# Fitting a nanobody to the helices of a DUF1311 protein

The surface this nanobody covers is mostly helical, with nonpolar patches lying between acidic side chains and a tryptophan-bearing loop alongside. It belongs to a DUF1311 domain-containing protein from Paracoccaceae.

Target sequence: MPSSAGAWDWTKHDWGEVDRAMVEACLSQMPVGVAHPPCVGRAAEVCETTPPRHQTTLDIVDCRMTEAVVRDEIVEAGYDEQHSLLVTAGRNVAGNGRLSEAEALNAAHEAWKIYREAQCDLVYALNQGGSIKNVRAPICNLNMTADRAIQMRDLFWPPQ

Starting nanobody: DVQLQASGGGSVQAGGSLRLSCVASQNIFGSFLNGWYRQVPGSQRERVALIFRYITAYAGSVEGRFTISRDNAKNSIYLQMNNLKPEDSAVYYCRAFDRRSYWGQGTQVTVSS

Structure prediction before any mutation:
């Protein structure tokens, strides 16, 4: 909703168009072991098609990356919660030359972020024939982040 | 919290160039979606350019003339504006998006015929 004289209020309108509740419902309703929820990208799709957006490349990048941000928050929050629980339980002490549970979780989390970056750079590089690279790479980021949120939930199922 | 400071605006003749800078008080530009927006009084604020890592997208009206870039070491994003036209005159705002939007206060760009 514009805030004055027809001016666009980005704090109220654009961000509200990627419905966080849709993203949260997408994840909370998925059974353990489902690889890729069909609801991934749905909030972004609503964002892209809601006027004044008209599915331009700019709209698609904006909306898809915004859903990816929401899902990255979920991944990071899940990581922080589980890592904190492992540390609090004293499970950050390595033994027999192995990583502790907390160290292994951190290592996997950091490696996954590096891998996500590299994989989506590969998608970008493989699609050099015009503006499609600017669409497919954001979609790669969104999909990998959505999948990771599910993996993290399933890895620690059932909750303690 | 995070504060953004946009600068580099000014007056220039049509065909000229300007480079806008936006400096963040914290290291925020390396994470997610960032961009430049502009607004003419009485009109809606419009997206000009977005950047996520190496991925960029531009409004059709500026594509080929404007380039968005990021320098993580300086906590900054930039907008290089070439071949400026009178219709590019506006207040330019930077945005960093990480869980919420952070906006700069804007910098005026005026392009005369």
């Amino acid at each position: 909703m514009p805030s004055s004289a027809g001016a666009w209020d980005w704090t109220k309108h654009d961000w509200g168009e990627v419905d966080r509740a849709m993203v949260e419902a997408c994840l909370s309703q998925m059974p353990v072991g489902v690889a890729h929820p069909p609801c991934v990208g749905r909030a972004a799709e609503v964002c892209e098609t809601t006027p004044p957006r008209h599915q331009t490349t700019l709209d698609i990048v904006d909306c898809r990356m915004t859903e990816a941000v929401v899902r990255d928050e979920i991944v990071e929050a899940g990581y922080d919660e589980q890592h904190s629980l492992l540390v609090t339980a004293g499970r950050n002490v390595a033994g027999n030359g192995r990583l502790s549970e907390a160290e292994a979780l951190n290592a996997a989390h950091e490696a996954w972020k590096i891998y996500r970056e590299a994989q989506c750079d590969l998608v970008y590089a493989l699609n050099q024939g015009g503006s499609i690279k600017n669409v497919r790479a954001p979609i790669c980021n969104l999909n990998m982040t959505a999948d990771r949120a599910i993996q993290m939930r399933d890895l620690f199922w059932p909750p303690q | 919290d995070v504060q953004l400071q946009a600068s580099g605006g000014g007056s220039v003749q049509a065909g000229g160039s300007l480079r806008l800078s936006c400096v963040a008080s914290q290291n925020i530009f390396g994470s997610f979606l960032n961009g430049w927006y502009r607004q003419v009084p009485g009109s809606q604020r419009e997206r000009v350019a977005l950047i996520f890592r190496y991925i960029t997208a531009y409004a059709g009206s500026v594509e080929g003339r404007f380039t968005i870039s990021r320098d993580n070491a300086k906590n900054s994003i930039y907008l290089q504006m070439n071949n400026l036209k009178p219709e590019d005159s506006a207040v330019y705002y930077c945005r960093a998006f990480d869980r919420r939007s952070y906006w700069g206060q804007g910098t005026q760009v005026t392009v005369s015929s």

Every structure and every effect on binding described here is computed, not measured. Residues are numbered sequentially along each chain, without an antibody numbering scheme. Each step mutates the reference, meaning the best nanobody so far, and residues belong to the nanobody unless marked as the target's.

## The CDR loops along the helices

Problem: What does F97H do in CDR3?

Solution: It is predicted to be neutral, and the reference stays. F97 rests against target W15, T66 and V69. In a shifted pose, histidine trades target T66 for E73 and hydrogen-bonds to target D72. Contacts elsewhere come and go, perhaps cancelling out.

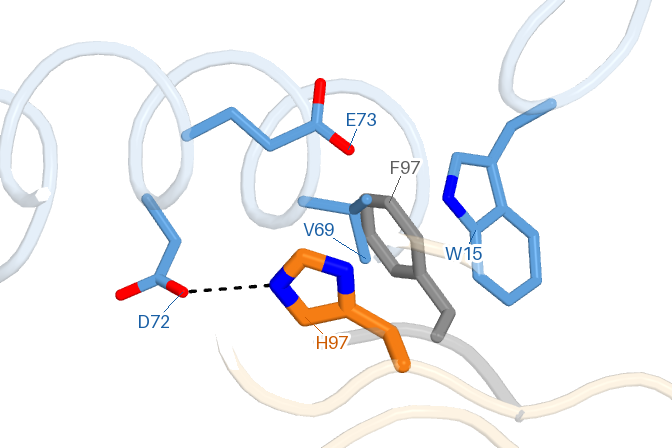
F97H near target W15, V69, D72 and E73, with the old binder laid onto the new pose (old side chain gray, new orange, target residues blue). In every panel, a dashed line is a polar contact in that particular model; only those that persist from model to model count as bonds in the text.

Problem: Does S31K, which adds a positive charge to CDR1, matter?

Solution: Predicted affinity increases, and this becomes the reference. Neither serine nor lysine touches the target consistently, so contacts do not explain the gain. Long-range attraction to the acidic surface is one possibility.

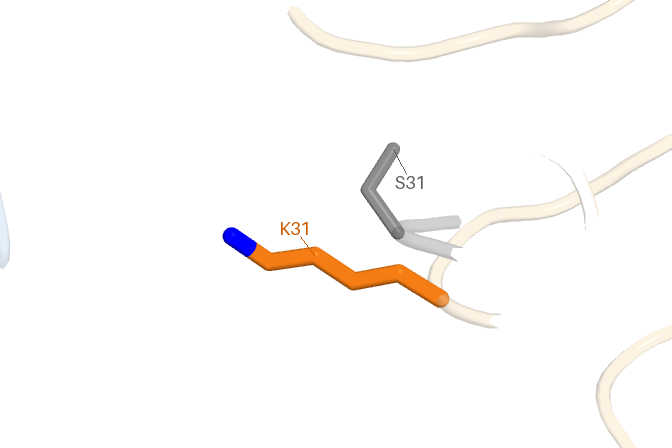
S31K, with no target residue close enough to draw.

Problem: How does CDR2 take the tyrosines of F52Y/I55Y?

Solution: The pair is predicted to weaken binding greatly. In the reference, F52 lies against target M65 and N141, and I55 against target Y124, N134, A137 and P138. The variant cannot be placed reliably, so its contacts are unknown.

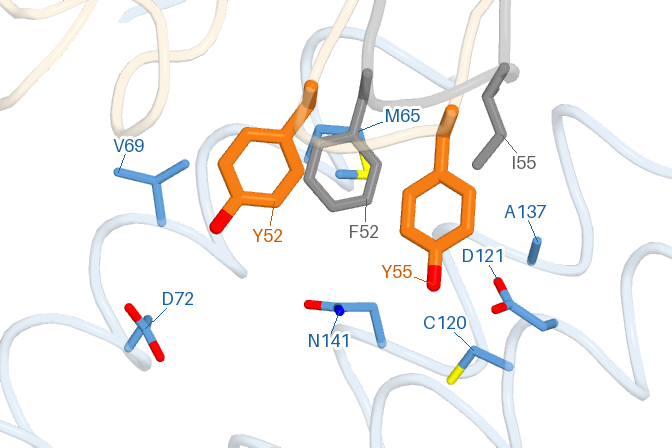
F52Y/I55Y with target M65, V69, C120, A137 and N141.

Problem: What about A57G/Y58W/F97L, spanning CDR2 and CDR3?

Solution: The modelled interface deteriorates. A57 nestles against target T57, L58 and V61, whereas glycine only grazes that leucine. The pose moves and I55 loses target A137 and P138. Positions 58 and 97 keep their partners, which makes the missing methyl group a suspect, though it is not tested alone.

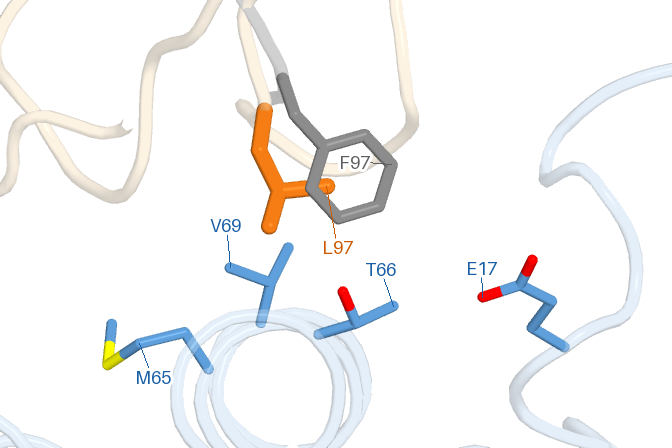
F97L with target E17, M65, T66 and V69.

Problem: What does F52Y do by itself?

Solution: It is predicted to be deleterious. The ring keeps target M65 but swaps N141 for V69, and the shifted pose costs A57 its contact with target T57. The added hydroxyl may be awkward to accommodate in this arrangement.

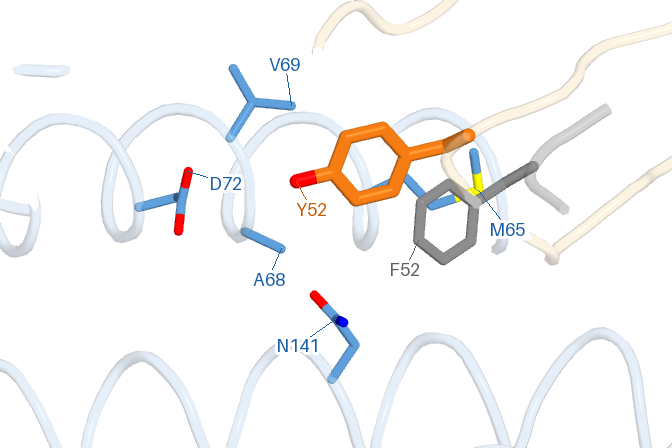
F52Y with target M65, A68, V69, D72 and N141.

Problem: How does L33P/R53T/F97W, with a mutation in each CDR, fare?

Solution: Predicted affinity decreases sharply, and no dependable pose emerges. The mutations replace L33, which covers target M65; R53, which forms salt bridges to target E117 and D121; and F97, which meets target T66 and V69. Proline might also distort the backbone, but the effects cannot be separated.

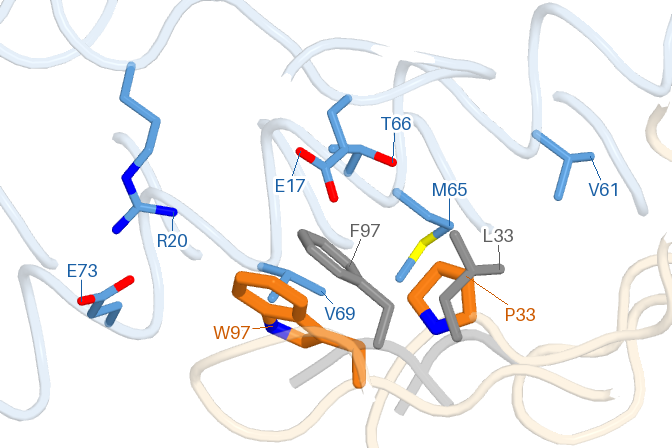
L33P and F97W laid onto the earlier design's pose, near target M65, T66 and V69.

Problem: What happens with R53Q/I55Y in CDR2?

Solution: It is predicted to be severely damaging. Uncharged glutamine gives up the salt bridges to target E117 and D121. As the pose shifts, Y55 retains target Y124 and A137 but loses N134 and P138. Both charge pairing and shape fit appear to suffer.

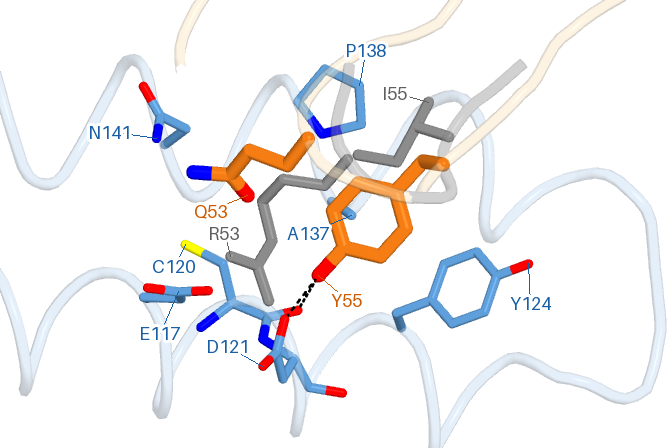
R53Q/I55Y with target E117, D121, Y124, A137 and N141.

## CDR3 beside the tryptophan loop

Problem: What if R95Y/S101R moves an arginine along CDR3?

Solution: This is predicted to weaken binding. R95 only skims target W15 and D62, and the new residues engage just as lightly, Y95 with target D62 and R101 with target W10. The cost may be indirect: the pose changes, and framework R47 leaves target D59 for a salt bridge with E17.

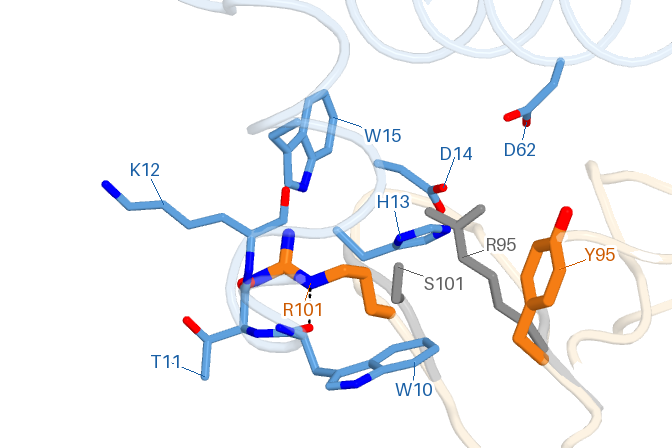
R95Y/S101R with target W10, D14, W15 and D62.

## CDR2 and its neighbours

Problem: How do the nonpolar side chains of L33M/R53W fit?

Solution: The modelled interface deteriorates badly. M33 sits against acidic target D62 instead of M65. Tryptophan lies along target R116 and E117 but cannot replace arginine's salt bridges, and I55 loses target Y124 and N134. Nonpolar groups facing charged ones are a plausible mismatch.

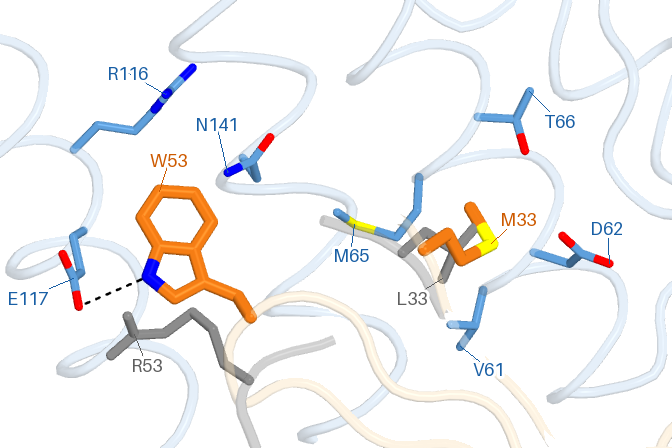
L33M/R53W with target D62, M65, R116 and E117.

Problem: What is the effect of I55Y alone?

Solution: Predicted affinity decreases. Tyrosine gains hydrogen bonds to target D121 and the backbone of C120, yet loses target N134 and P138. Meanwhile A57 comes away from target T57, L58 and V61. The new bonds apparently fail to repay the lost packing.

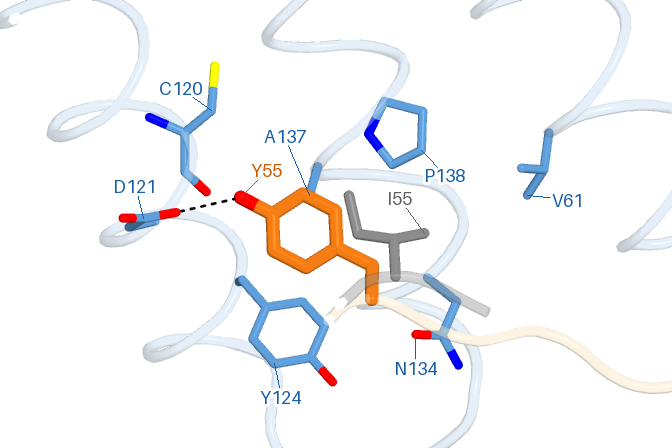
I55Y with target C120, D121, Y124 and A137.

Problem: What follows from the branched side chains of L33V/T56I?

Solution: They are predicted to be strongly deleterious, leaving the pose uncertain. Valine shortens the side chain that reaches target M65, while isoleucine replaces a threonine whose backbone hydrogen-bonds to target N134. Either or both could be responsible.

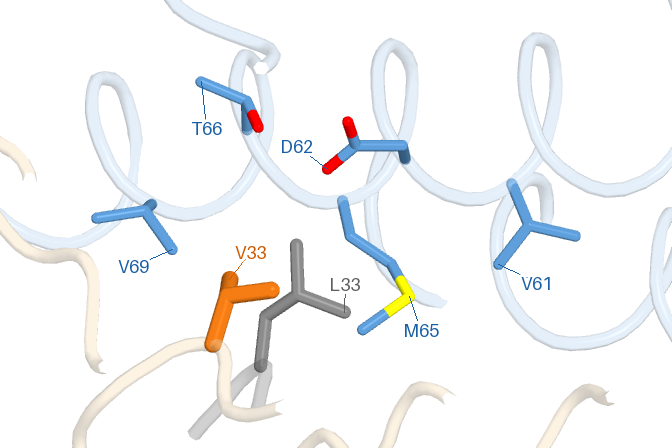
L33V with target V61, D62, M65 and T66.

Problem: What does A57R, a long charged side chain in CDR2, bring?

Solution: It is predicted to weaken binding drastically. There is no trustworthy pose to inspect, but alanine's seat against target T57, L58 and V61 probably suits neither bulk nor charge.

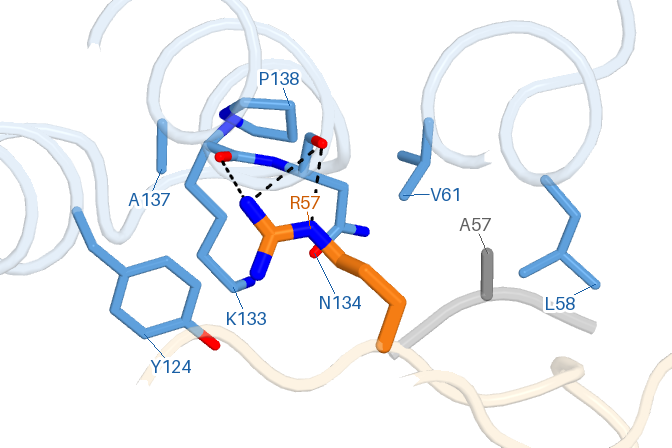
A57R with target L58, V61, Y124 and N134.

Problem: How does A59Q/D98E play out at the edges of CDR2 and CDR3?

Solution: It is predicted to be damaging. Q59, like alanine, merely brushes target L58, and E98 just reaches target V69. Elsewhere Y54 loses a hydrogen bond to target D121 while S101 gains one to target D14, so the contacts offer no clear explanation.

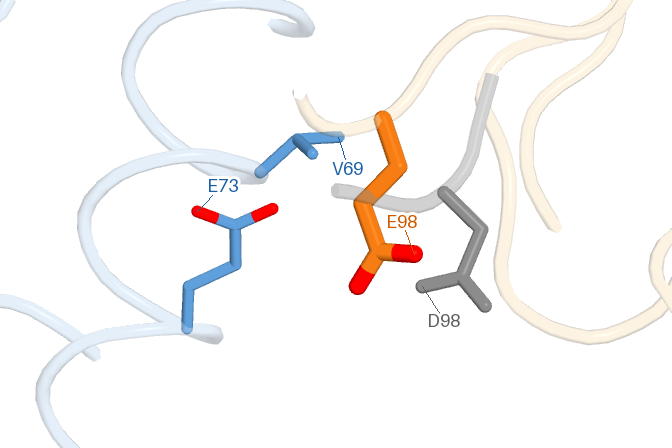
D98E with target V69 and E73.

Problem: And A57S, which adds a hydroxyl group?

Solution: Predicted affinity decreases steeply, and the nanobody has no reliable placement. Since serine is small, bulk alone seems an unlikely cause. Taken with the glycine and arginine variants, this suggests that the patch around target L58 and V61 prefers a compact, nonpolar methyl group.

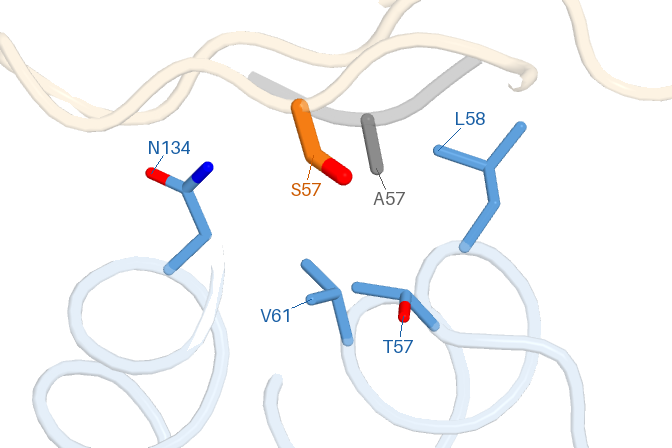
A57S with target T57, L58, V61 and N134.

## Around target M65

Problem: What does L33K/F52Y do where CDR1 and CDR2 meet the same helix?

Solution: The modelled interface improves, and both mutations join the reference. K33 keeps leucine's contact with target M65, and adds a salt bridge to target D62 and hydrogen bonds to target T66 and the backbone of W15. Its hydrocarbon stem and charged tip seem well matched to this mixed surface.

The pose shifts too: Y52 spreads over target M65, A68 and V69, and R53 leaves target E117 and D121 for D72. Because F52Y alone is predicted to be deleterious, L33K makes the difference, though it may depend on the tyrosine.

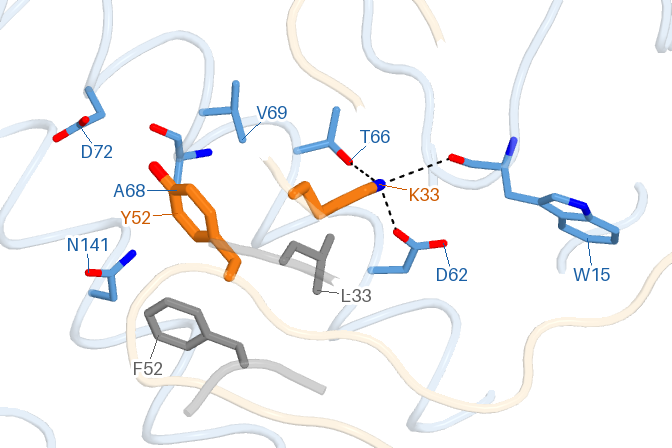
L33K/F52Y with target W15, D62, T66, A68 and V69.

Problem: How does I55Y/F97L/D98L fare across CDR2 and CDR3?

Solution: It is predicted to strengthen binding and becomes the reference. I55, by now against target M65, P138 and N141, gives way to a tyrosine covering target C120, A137, P138 and N141. Both leucines make only glancing contact. D98L gives up a backbone hydrogen bond to target R20 but removes a negative charge near target E73.

Relieved repulsion may help, and the altered pose may suit Y55 better than the earlier one does. No single mutation can be credited.

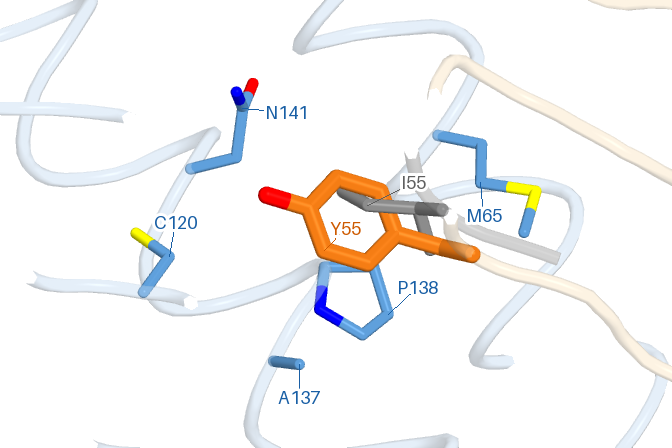
I55Y with target M65, C120, A137, P138 and N141.

Problem: What if Y52L/R53I puts aliphatic side chains in CDR2?

Solution: This is predicted to be highly damaging. Leucine holds target M65 but loses A68 and V69. Isoleucine removes a positive charge near target R116, but also the salt bridge to target D72. The losses seem to outweigh any relief.

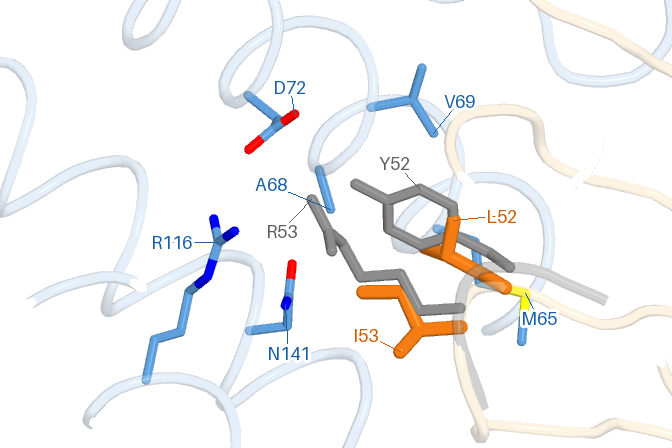
Y52L/R53I with target M65, A68, V69, D72 and R116.

Problem: What comes of K33Q/L50M in CDR1 and CDR2?

Solution: Predicted affinity decreases greatly, with no credible pose. Glutamine cannot form lysine's salt bridge to target D62, and methionine replaces a leucine seated against target L58 and D62. The lost charge is a plausible cause, but the pair does not isolate it.

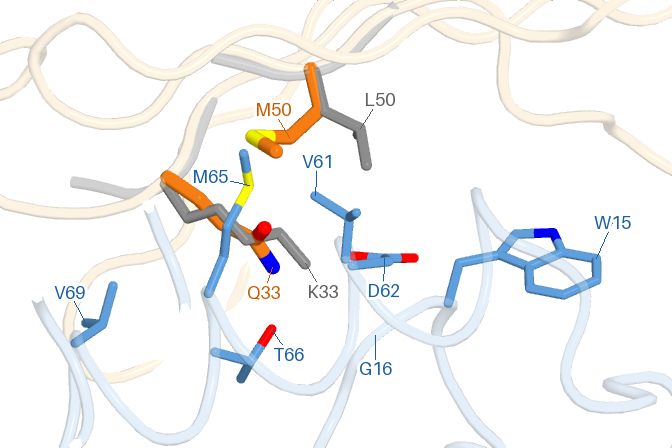
K33Q/L50M laid onto the earlier design's pose, near target W15, D62, M65 and T66.

## The whole interface

The best design carries S31K/L33K/F52Y/I55Y/F97L/D98L. Its interface is modelled with confidence, and it is predicted to bind far better than the starting nanobody.

Final sequence: DVQLQASGGGSVQAGGSLRLSCVASQNIFGKFKNGWYRQVPGSQRERVALIYRYYTAYAGSVEGRFTISRDNAKNSIYLQMNNLKPEDSAVYYCRALLRRSYWGQGTQVTVSS

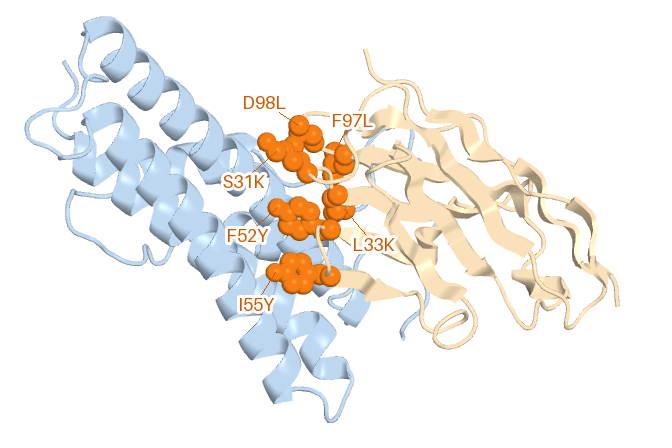
The final complex, with the target pale blue, the binder pale orange and side chains that differ from the start as orange spheres.

The predictions favor positive side chains facing this target's acids. K33 pairs with target D62, R47 with target D59 and D62, R53 with target D72, R95 with target D14 and E17, and R99 with target E73. Lysine is also favored at 31, without a steady contact.

Between the charges, they favor closely matched packing: leucine at 50 against target L58, alanine at 57 against target V61, and framework Y37 and R45 against target W15 and W10, respectively. Tyrosine at 52 covers target M65, A68 and V69, and tyrosine at 55 covers the patch around target P138, but both are favored only in combinations that include K33.

The predictions argue against bulk or polarity at 57 and against either tyrosine alone. Variants that remove the charge at 53, or put proline, valine, methionine or glutamine at 33, are also strongly disfavored, although each carries other mutations that may share the blame.